Researcher: A tryptophan sits on a loop just beyond a helix in our target, a YcaO domain-containing protein from Roseburia intestinalis.

The target sequence is MERNIEIIDKLHSYVWAKENEIVIKEYFVDNITFDNLRDCLIGNAKILEEDFEKQIYVVTVDSGINNMNGALIVIQRVDNNKLSLAGYAREGWINQHTAEKAILKIIEQIKSKYKECALL

The starting nanobody is QVQLVESGGSLVQPGGSLRLSCAASGRNASRYDMGWFRQAPGKEREFVAAISRFFGSTNYADSAKGRFTLSRDNTKNTVYLQMNSLKPDDTAVYYCAATRAFAATPKEEEYPYWGQGTQVTVSS

Structure prediction before any mutation:
């Protein structure tokens, strides 16, 4: 597994989260730029921060349910072909997998615009 | 390190309205959930309301639902507690609190930062 130090540090600058509560995913995509990644996020997530130096977006993804919290997602463009994602959401009595669902929503939007890298 | 300054506490008549403000300042002040707690004489401090920094979602104690409205002005890092239909039982010192915990938590122990408190008195 790839190291994810920068996205976890960025996430912790926003929220207290235990390591086992953070969802980590990697996604391989054919030739994505930082600006093209932004285009995939617009309309599907609210961008809180754009960090060009570290190639990071910090976003929130709404739950779709009124007055319910969604997820905080940190996305790093590791290189032209690799994204690293960290997600966090606070679950209630029943785990709704809120962070995993939010990450999948983002990945589906990217898939609609970009070829998945065959090296997966 | 966030600093919290409450204002707006006053003497009001039963049925009256009052608006409390809490201004947050300091590094990354916008990255905190903020809430209100209150302590009446001889009672333990209790949760009133909190608002999420990310989603604007709110959490209200049962005693506040329908009467109190919490809102946030992100440009000023200030939260407002609009209190309507005030009752003598609402008499308390109201404290603003801030946390990096997620989801507008009602748990007092999850709030490390506190203001000085502002007195609200509801009496005829």
């Amino acid at each position: 597994m790839e190291r994810n130090i920068e996205i976890i540090d960025k996430l912790h600058s926003y929220v207290w989260a235990k390591e086992n509560e953070i969802v980590i995913k990697e996604y391989f995509v054919d030739n994505i730029t930082f600006d093209n990644l932004r285009d995939c996020l617009i309309g599907n997530a609210k961008i809180l921060e754009e960090d060009f130096e570290k190639q990071i977006y910090v976003v929130t993804v709404d739950s779709g349910i009124n007055n319910m919290n969604g997820a905080l997602i940190v996305i790093q463009r590791v290189d032209n072909n690799k994204l690293s994602l960290a997600g966090y959401a606070r679950e209630g009595w029943i785990n709704q997998h809120t962070a995993e669902k939010a990450i999948l929503k983002i990945i589906e939007q990217i898939k609609s615009k970009y070829k998945e890298c065959a090296l997966l | 390190q966030v600093q919290l300054v409450e204002s707006g506490g006053s003497l009001v008549q039963p049925g009256g309205s009052l608006r409390l403000s809490c201004a947050a300042s300091g590094r990354n002040a916008s990255r905190y959930d903020m809430g209100w707690f209150r302590q009446a004489p001889g009672k333990e401090r209790e949760f009133v309301a909190a608002i999420s920094r990310f989603f604007g979602s709110t959490n209200y104690a049962d005693s506040a639902k329908g009467r109190f409205t919490l809102s946030r002005d992100n440009t000023k890092n200030t939260v407002y507690l609009q209190m309507n239909s005030l009752k003598p039982d609402d008499t308390a010192v109201y404290y603003c609190a801030a946390t990096r915990a997620f989801a507008a938590t009602p748990k007092e122990e999850e709030y490390p930062y506190w203001g000085q408190g502002t007195q609200v008195t509801v009496s005829s």

How should I read the comparisons?

Modeller: Every structure and effect is computed, with a predicted rating of the interface standing in for measurement. Each candidate is compared with the reference, the best design so far. Numbering runs sequentially along each chain, without an antibody scheme.

Researcher: In the binder's CDR2, Arg53 hydrogen-bonds to the backbone of target Tyr14. What does p.Arg53Gln do?

Modeller: Predicted affinity increases greatly, and this becomes the reference. Gln53 has no steady contact, but binder Arg31 gains a hydrogen bond to Tyr14, and binder Ala101 a backbone bond to target Arg90. Some packing is lost elsewhere. Perhaps the shorter, neutral residue lets the loops settle differently.

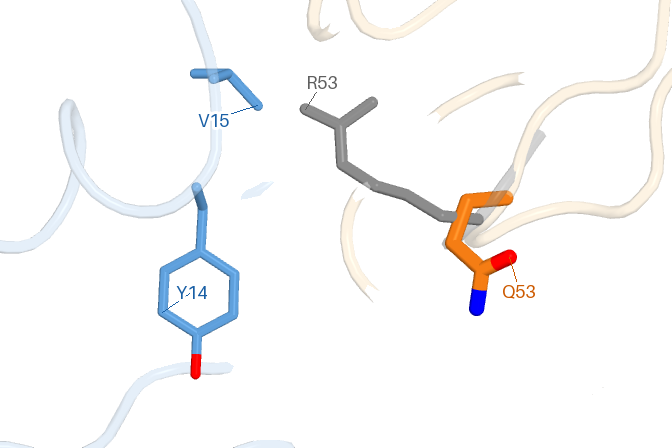
p.Arg53Gln near target Tyr14 and Val15, with the old side chain gray, the new one orange and target residues blue. In every panel, a dashed line is a polar contact in that particular model; only those that persist from model to model count as bonds in the text.

Researcher: Asn28 in CDR1 has no stable target contact. What about p.Asn28Tyr?

Modeller: It ranks better and is carried forward. Tyr28 makes no lasting contact either, so the interface offers no explanation.

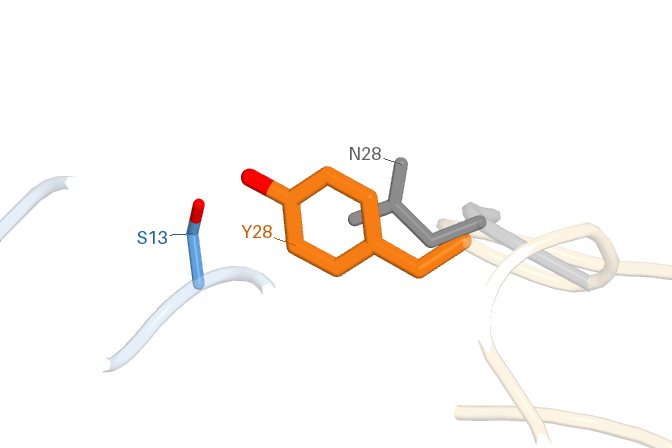
p.Asn28Tyr near target Ser13.

Researcher: Binder Arg31 hydrogen-bonds to target Ser13, lies against Tyr14 and forms a salt bridge with Glu49. Thr58 bonds through its backbone to target Asn67. And p.Arg31Gln/p.Thr58Ile?

Modeller: The pair is strongly disfavored by the calculation. No reliable pose emerges. Glutamine cannot form the salt bridge, but the two effects cannot be separated.

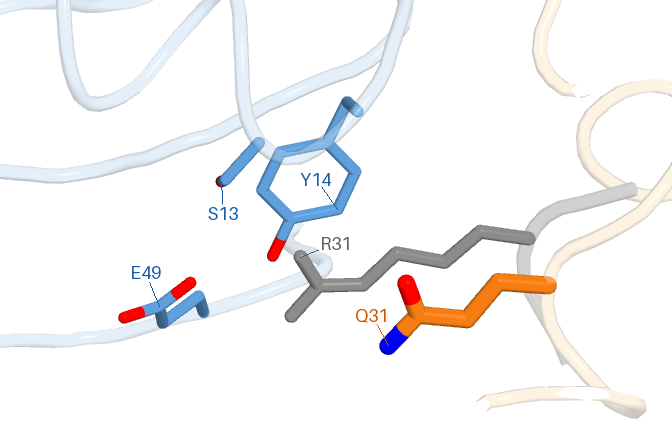
p.Arg31Gln with target Ser13, Tyr14 and Glu49.

Researcher: CDR3's Arg100 bonds to the backbones of target Ser13 and Trp16 and rests against Val15 and Trp16. How does p.Arg100Glu fare?

Modeller: It ranks far worse, with no dependable placement. Arginine can donate hydrogen bonds to backbone carbonyls and lie along an aromatic ring; the shorter, negative glutamate probably suits neither role.

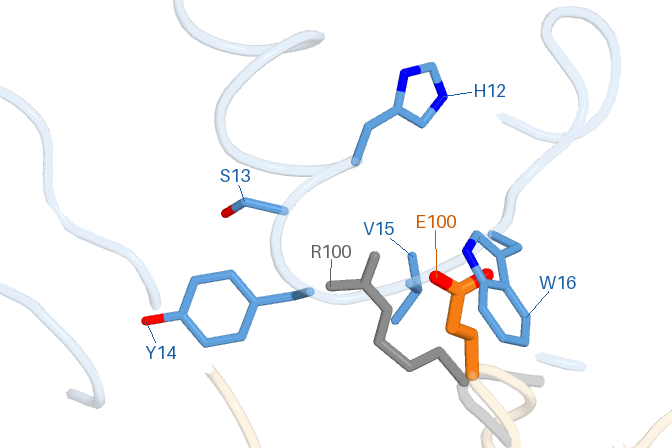
p.Arg100Glu laid onto the earlier design's pose, with target Ser13, Val15 and Trp16.

Researcher: CDR2's Phe55 covers target Thr60, Asn69, Gly70 and Ala71. What happens with p.Phe55Ile?

Modeller: Predicted binding is much weaker. Ile55 reaches only Asn69, and binder Ser52, Phe54 and Ser57 each lose a contact. A flat ring seems to fit over these small residues better than a branched chain.

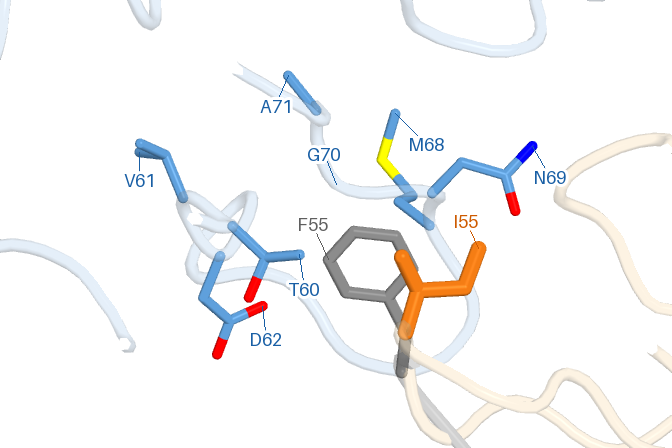
p.Phe55Ile with target Thr60, Asn69, Gly70 and Ala71.

Researcher: Binder Ala101 has that backbone bond to target Arg90. Does p.Ala101Ser matter?

Modeller: The ranking is essentially unchanged, so the reference stays. Serine keeps the bond, which needs no particular side chain.

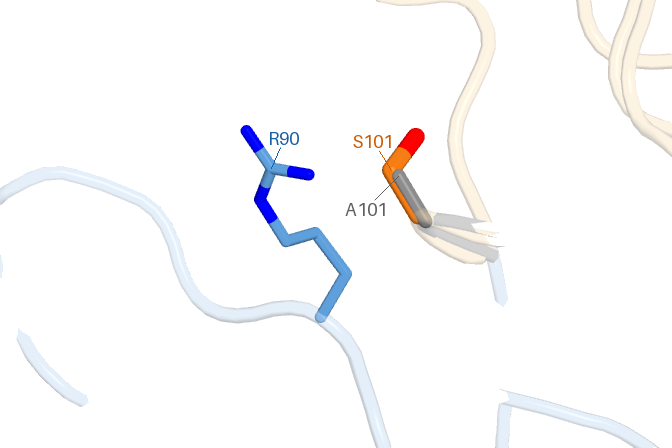
p.Ala101Ser beside target Arg90.

Researcher: Binder Ser57 touches target Asn67 and hydrogen-bonds to Asn69, while CDR3's Pro112 leans on target Trp16. What of p.Ser57Asn/p.Pro112Glu?

Modeller: Together they are computed to be highly unfavorable. Asn57 keeps both contacts, though binder Ser52 loses its bond to Asn69. Glu112 and neighboring Tyr113 both leave Trp16. Uncovering the tryptophan is a plausible cause, but neither replacement is isolated.

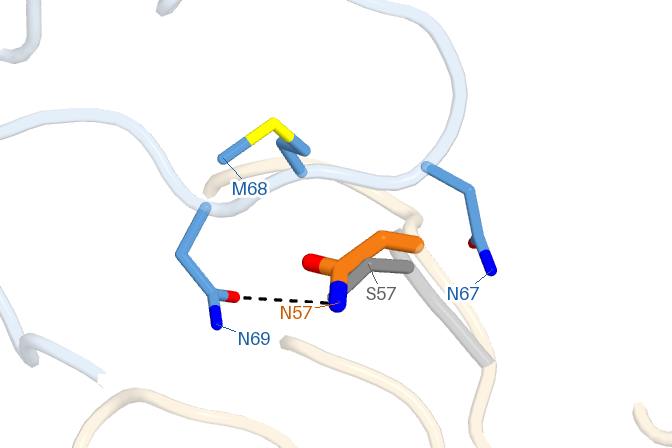
p.Ser57Asn with target Asn67 and Asn69.

Researcher: CDR3's Phe102 nestles among target Val15, Ala71, Leu72, Tyr88 and Ala89, with a backbone bond to Asn69, which binder Ala104 only grazes. What about p.Phe102Val/p.Ala104Asn?

Modeller: Predicted affinity decreases sharply. Val102 retains only Val15 and Tyr88, Asn104 still just brushes Asn69, and Ala101 loses its bond to Arg90. Valine may be too short for this hydrophobic patch, though Asn104 could contribute.

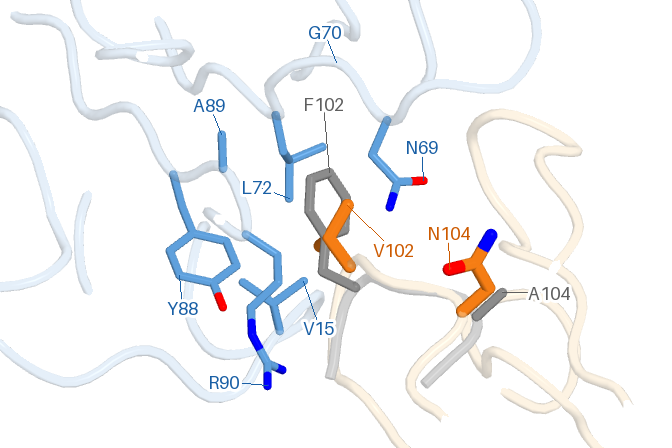
p.Phe102Val/p.Ala104Asn with target Val15, Asn69, Leu72 and Tyr88.

Researcher: Back to binder Arg31, which engages target Ser13, Tyr14 and Glu49. How does p.Arg31Phe compare?

Modeller: This candidate ranks far worse. The ring still meets Tyr14, but the hydrogen bonds and salt bridge vanish, suggesting that packing alone is insufficient here.

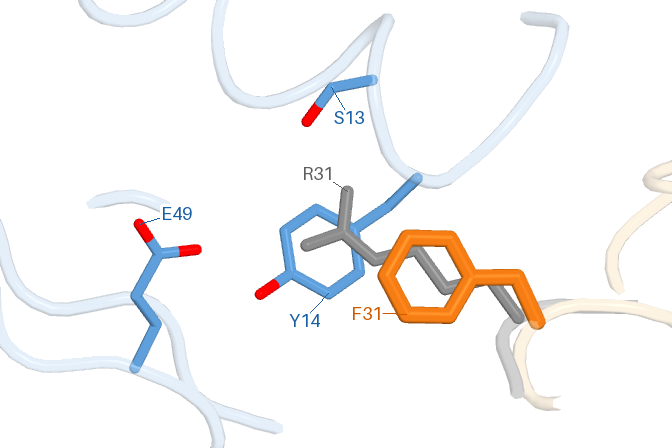
p.Arg31Phe with target Ser13, Tyr14 and Glu49.

Researcher: In CDR2, Ser52 hydrogen-bonds to target Asn69, and Phe54 sits against Tyr14, Leu48 and Thr60. And p.Ser52Trp/p.Phe54Gly?

Modeller: The calculation heavily disfavors it and finds no convincing pose. Tryptophan may crowd a small polar site, while glycine removes a hydrophobic side chain. Either could be responsible.

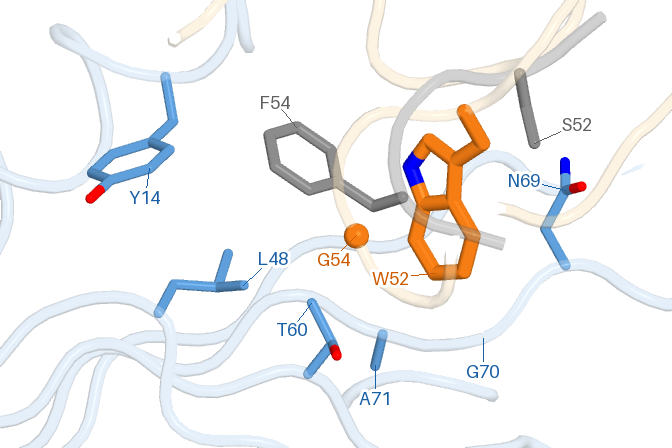
p.Ser52Trp/p.Phe54Gly with target Tyr14, Leu48, Thr60 and Asn69.

Researcher: What does p.Phe54Asp alone do to that contact with Tyr14, Leu48 and Thr60?

Modeller: It is computed to be very unfavorable, again without a trustworthy pose. A small carboxylate is probably a poor substitute for a ring on this largely nonpolar surface.

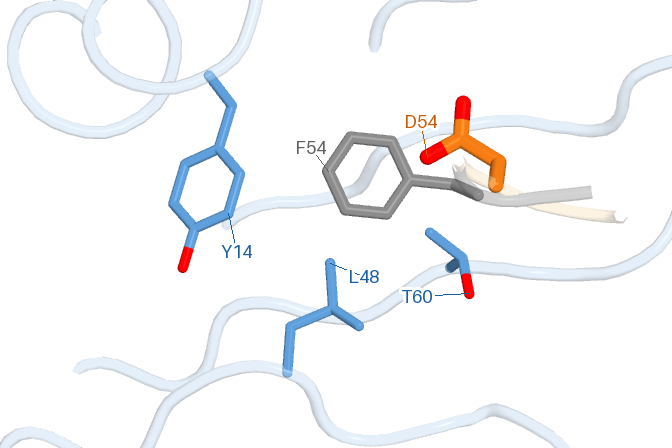
p.Phe54Asp laid onto the earlier design's pose, with target Tyr14, Leu48 and Thr60.

Researcher: Consider p.Arg31Asn/p.Gln53Lys, changing the partner of target Ser13, Tyr14 and Glu49 along with a residue lacking steady contacts.

Modeller: Predicted binding is far weaker. Asn31 keeps the Ser13 backbone bond and touches Tyr14, but loses the Ser13 side-chain bond and the salt bridge. Lys53 finds no stable partner, so position 31 is the likelier cause.

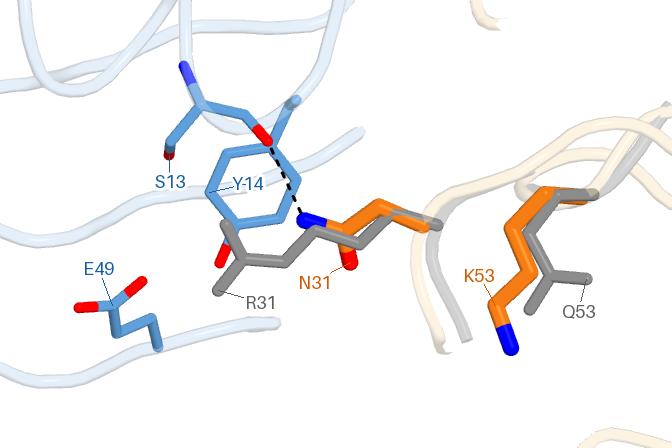
p.Arg31Asn/p.Gln53Lys with target Ser13, Tyr14 and Glu49.

Researcher: And p.Arg31Asn by itself, facing those same three residues?

Modeller: Predicted affinity also decreases steeply, so Lys53 is not needed for such a loss. Only the bond to Ser13's backbone survives. Arginine's reach and charge appear to matter.

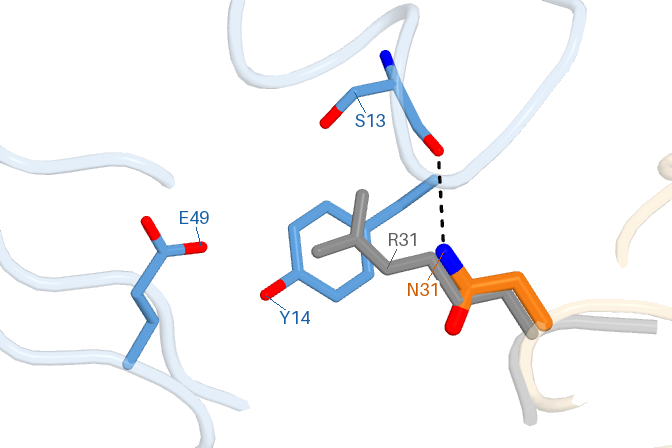
p.Arg31Asn with target Ser13, Tyr14 and Glu49.

Researcher: Binder Phe102 occupies the patch around target Val15, Leu72 and Tyr88. What about p.Phe102Gln?

Modeller: It ranks worse. Gln102 bonds to Tyr14's backbone and touches Val15, but gives up the rest of the patch. Polar bonding apparently fails to repay the lost hydrophobic contact.

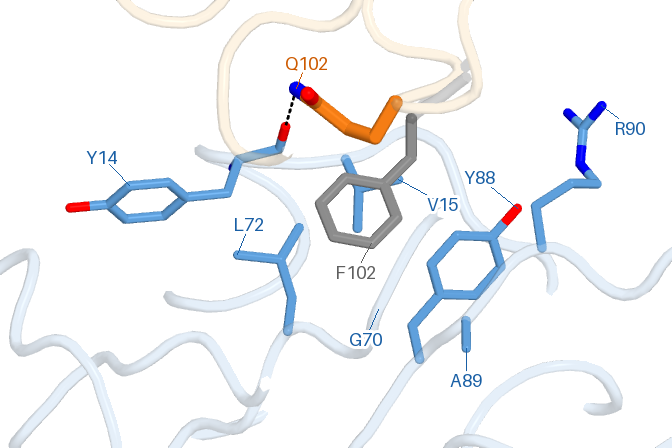
p.Phe102Gln with target Tyr14, Val15, Leu72 and Tyr88.

Researcher: CDR3's Thr105 hardly reaches target Arg90. How does p.Thr105Tyr do?

Modeller: It is strongly disfavored by the calculation. Yet Tyr105 lies against Arg90 and hydrogen-bonds to it, and binder Lys107 no longer sits near that like charge. These contacts do not explain the loss.

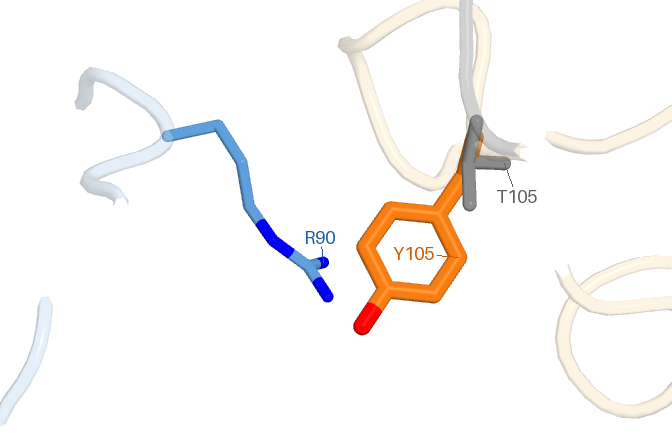
p.Thr105Tyr beside target Arg90.

Researcher: Take p.Ala101Gln/p.Phe102Leu, at the backbone bond to target Arg90 and the patch of Val15, Ala71, Leu72, Tyr88 and Ala89.

Modeller: The pair is computed to be favorable and becomes the reference. Gln101 hydrogen-bonds to Arg90, while Leu102 holds Val15, Leu72 and Tyr88. Binder Tyr32 gains contact with Trp16, Arg100 with Tyr14, and Thr58 adds a bond to Asn67, though Ser52 loses Asn69. Leucine may preserve the essential packing while letting the loops adjust, but neither replacement earns the credit alone.

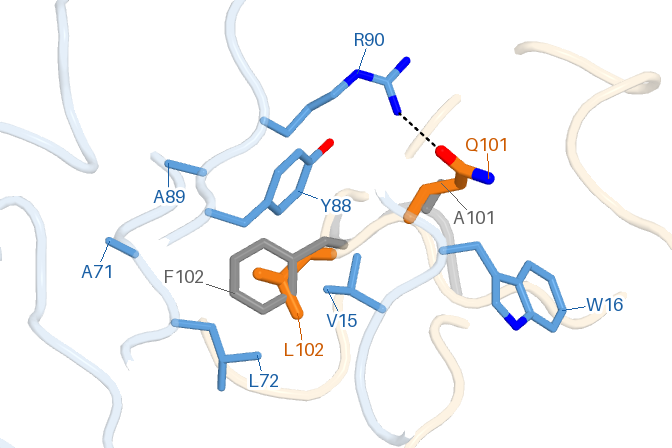
p.Ala101Gln/p.Phe102Leu with target Val15, Leu72, Tyr88 and Arg90.

Researcher: With Leu102 against target Val15, Leu72 and Tyr88, what does p.Leu102Gln do?

Modeller: Predicted binding is much weaker. Gln102 touches only Val15, and the new Thr58 and Arg100 contacts disappear. Since glutamine is similar in size to leucine, polarity is the likely problem.

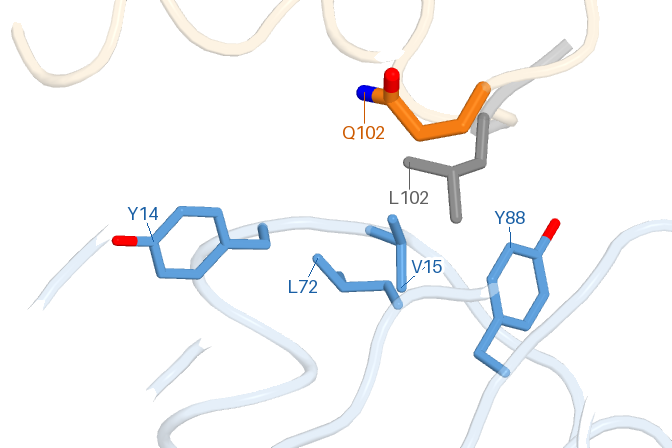
p.Leu102Gln with target Val15, Leu72 and Tyr88.

Researcher: Binder Gln101 hydrogen-bonds to target Arg90. What about p.Gln101Tyr?

Modeller: It ranks about the same, and Gln101 stays. Tyr101 instead rests on Trp16 and bonds through its backbone to Tyr88, apparently an even trade.

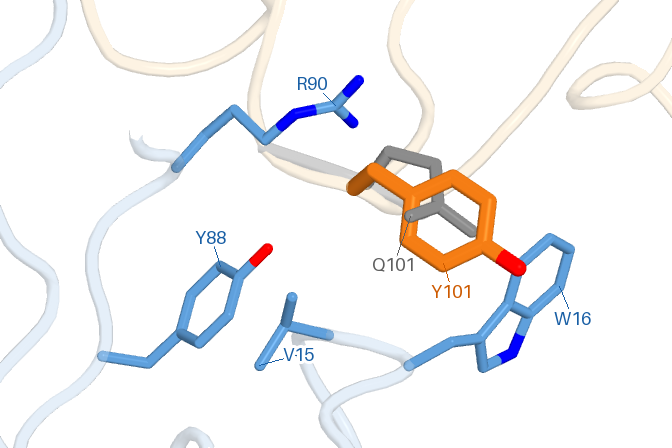
p.Gln101Tyr with target Trp16, Tyr88 and Arg90.

Researcher: Which design is best overall?

Modeller: The one carrying p.Asn28Tyr/p.Arg53Gln/p.Ala101Gln/p.Phe102Leu ranks far better than the start and has a confidently predicted interface.

Its sequence is QVQLVESGGSLVQPGGSLRLSCAASGRYASRYDMGWFRQAPGKEREFVAAISQFFGSTNYADSAKGRFTLSRDNTKNTVYLQMNSLKPDDTAVYYCAATRQLAATPKEEEYPYWGQGTQVTVSS

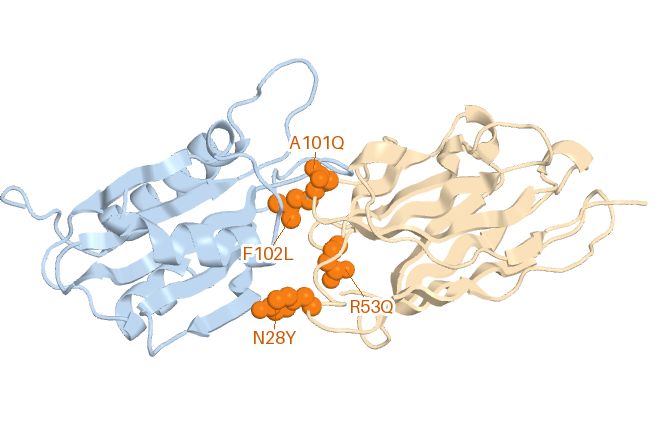
The final complex, with the target pale blue, the binder pale orange and side chains differing from the start as orange spheres.

Researcher: What does this target want from a binder?

Modeller: The predictions favor arginine at binder position 31, reaching target Ser13, Tyr14 and Glu49, and at 100, along Ser13, Tyr14 and Trp16. They favor phenylalanine at 54, against Tyr14, Leu48 and Thr60, and at 55, over Thr60 and Asn69 to Ala71. Position 102 suits a sizeable hydrophobic residue, leucine or phenylalanine, against Val15, Leu72 and Tyr88. Keeping Pro112 on Trp16 looks prudent, though that rests on a paired replacement. Position 101 is tolerant, while glutamine at 53 and tyrosine at 28 are favored without steady contacts of their own.

The calculations argue against removing Arg31's charge, acids at 54 or 100, isoleucine at 55, glutamine at 102 and tyrosine at 105, where extra contacts accompany a much worse ranking.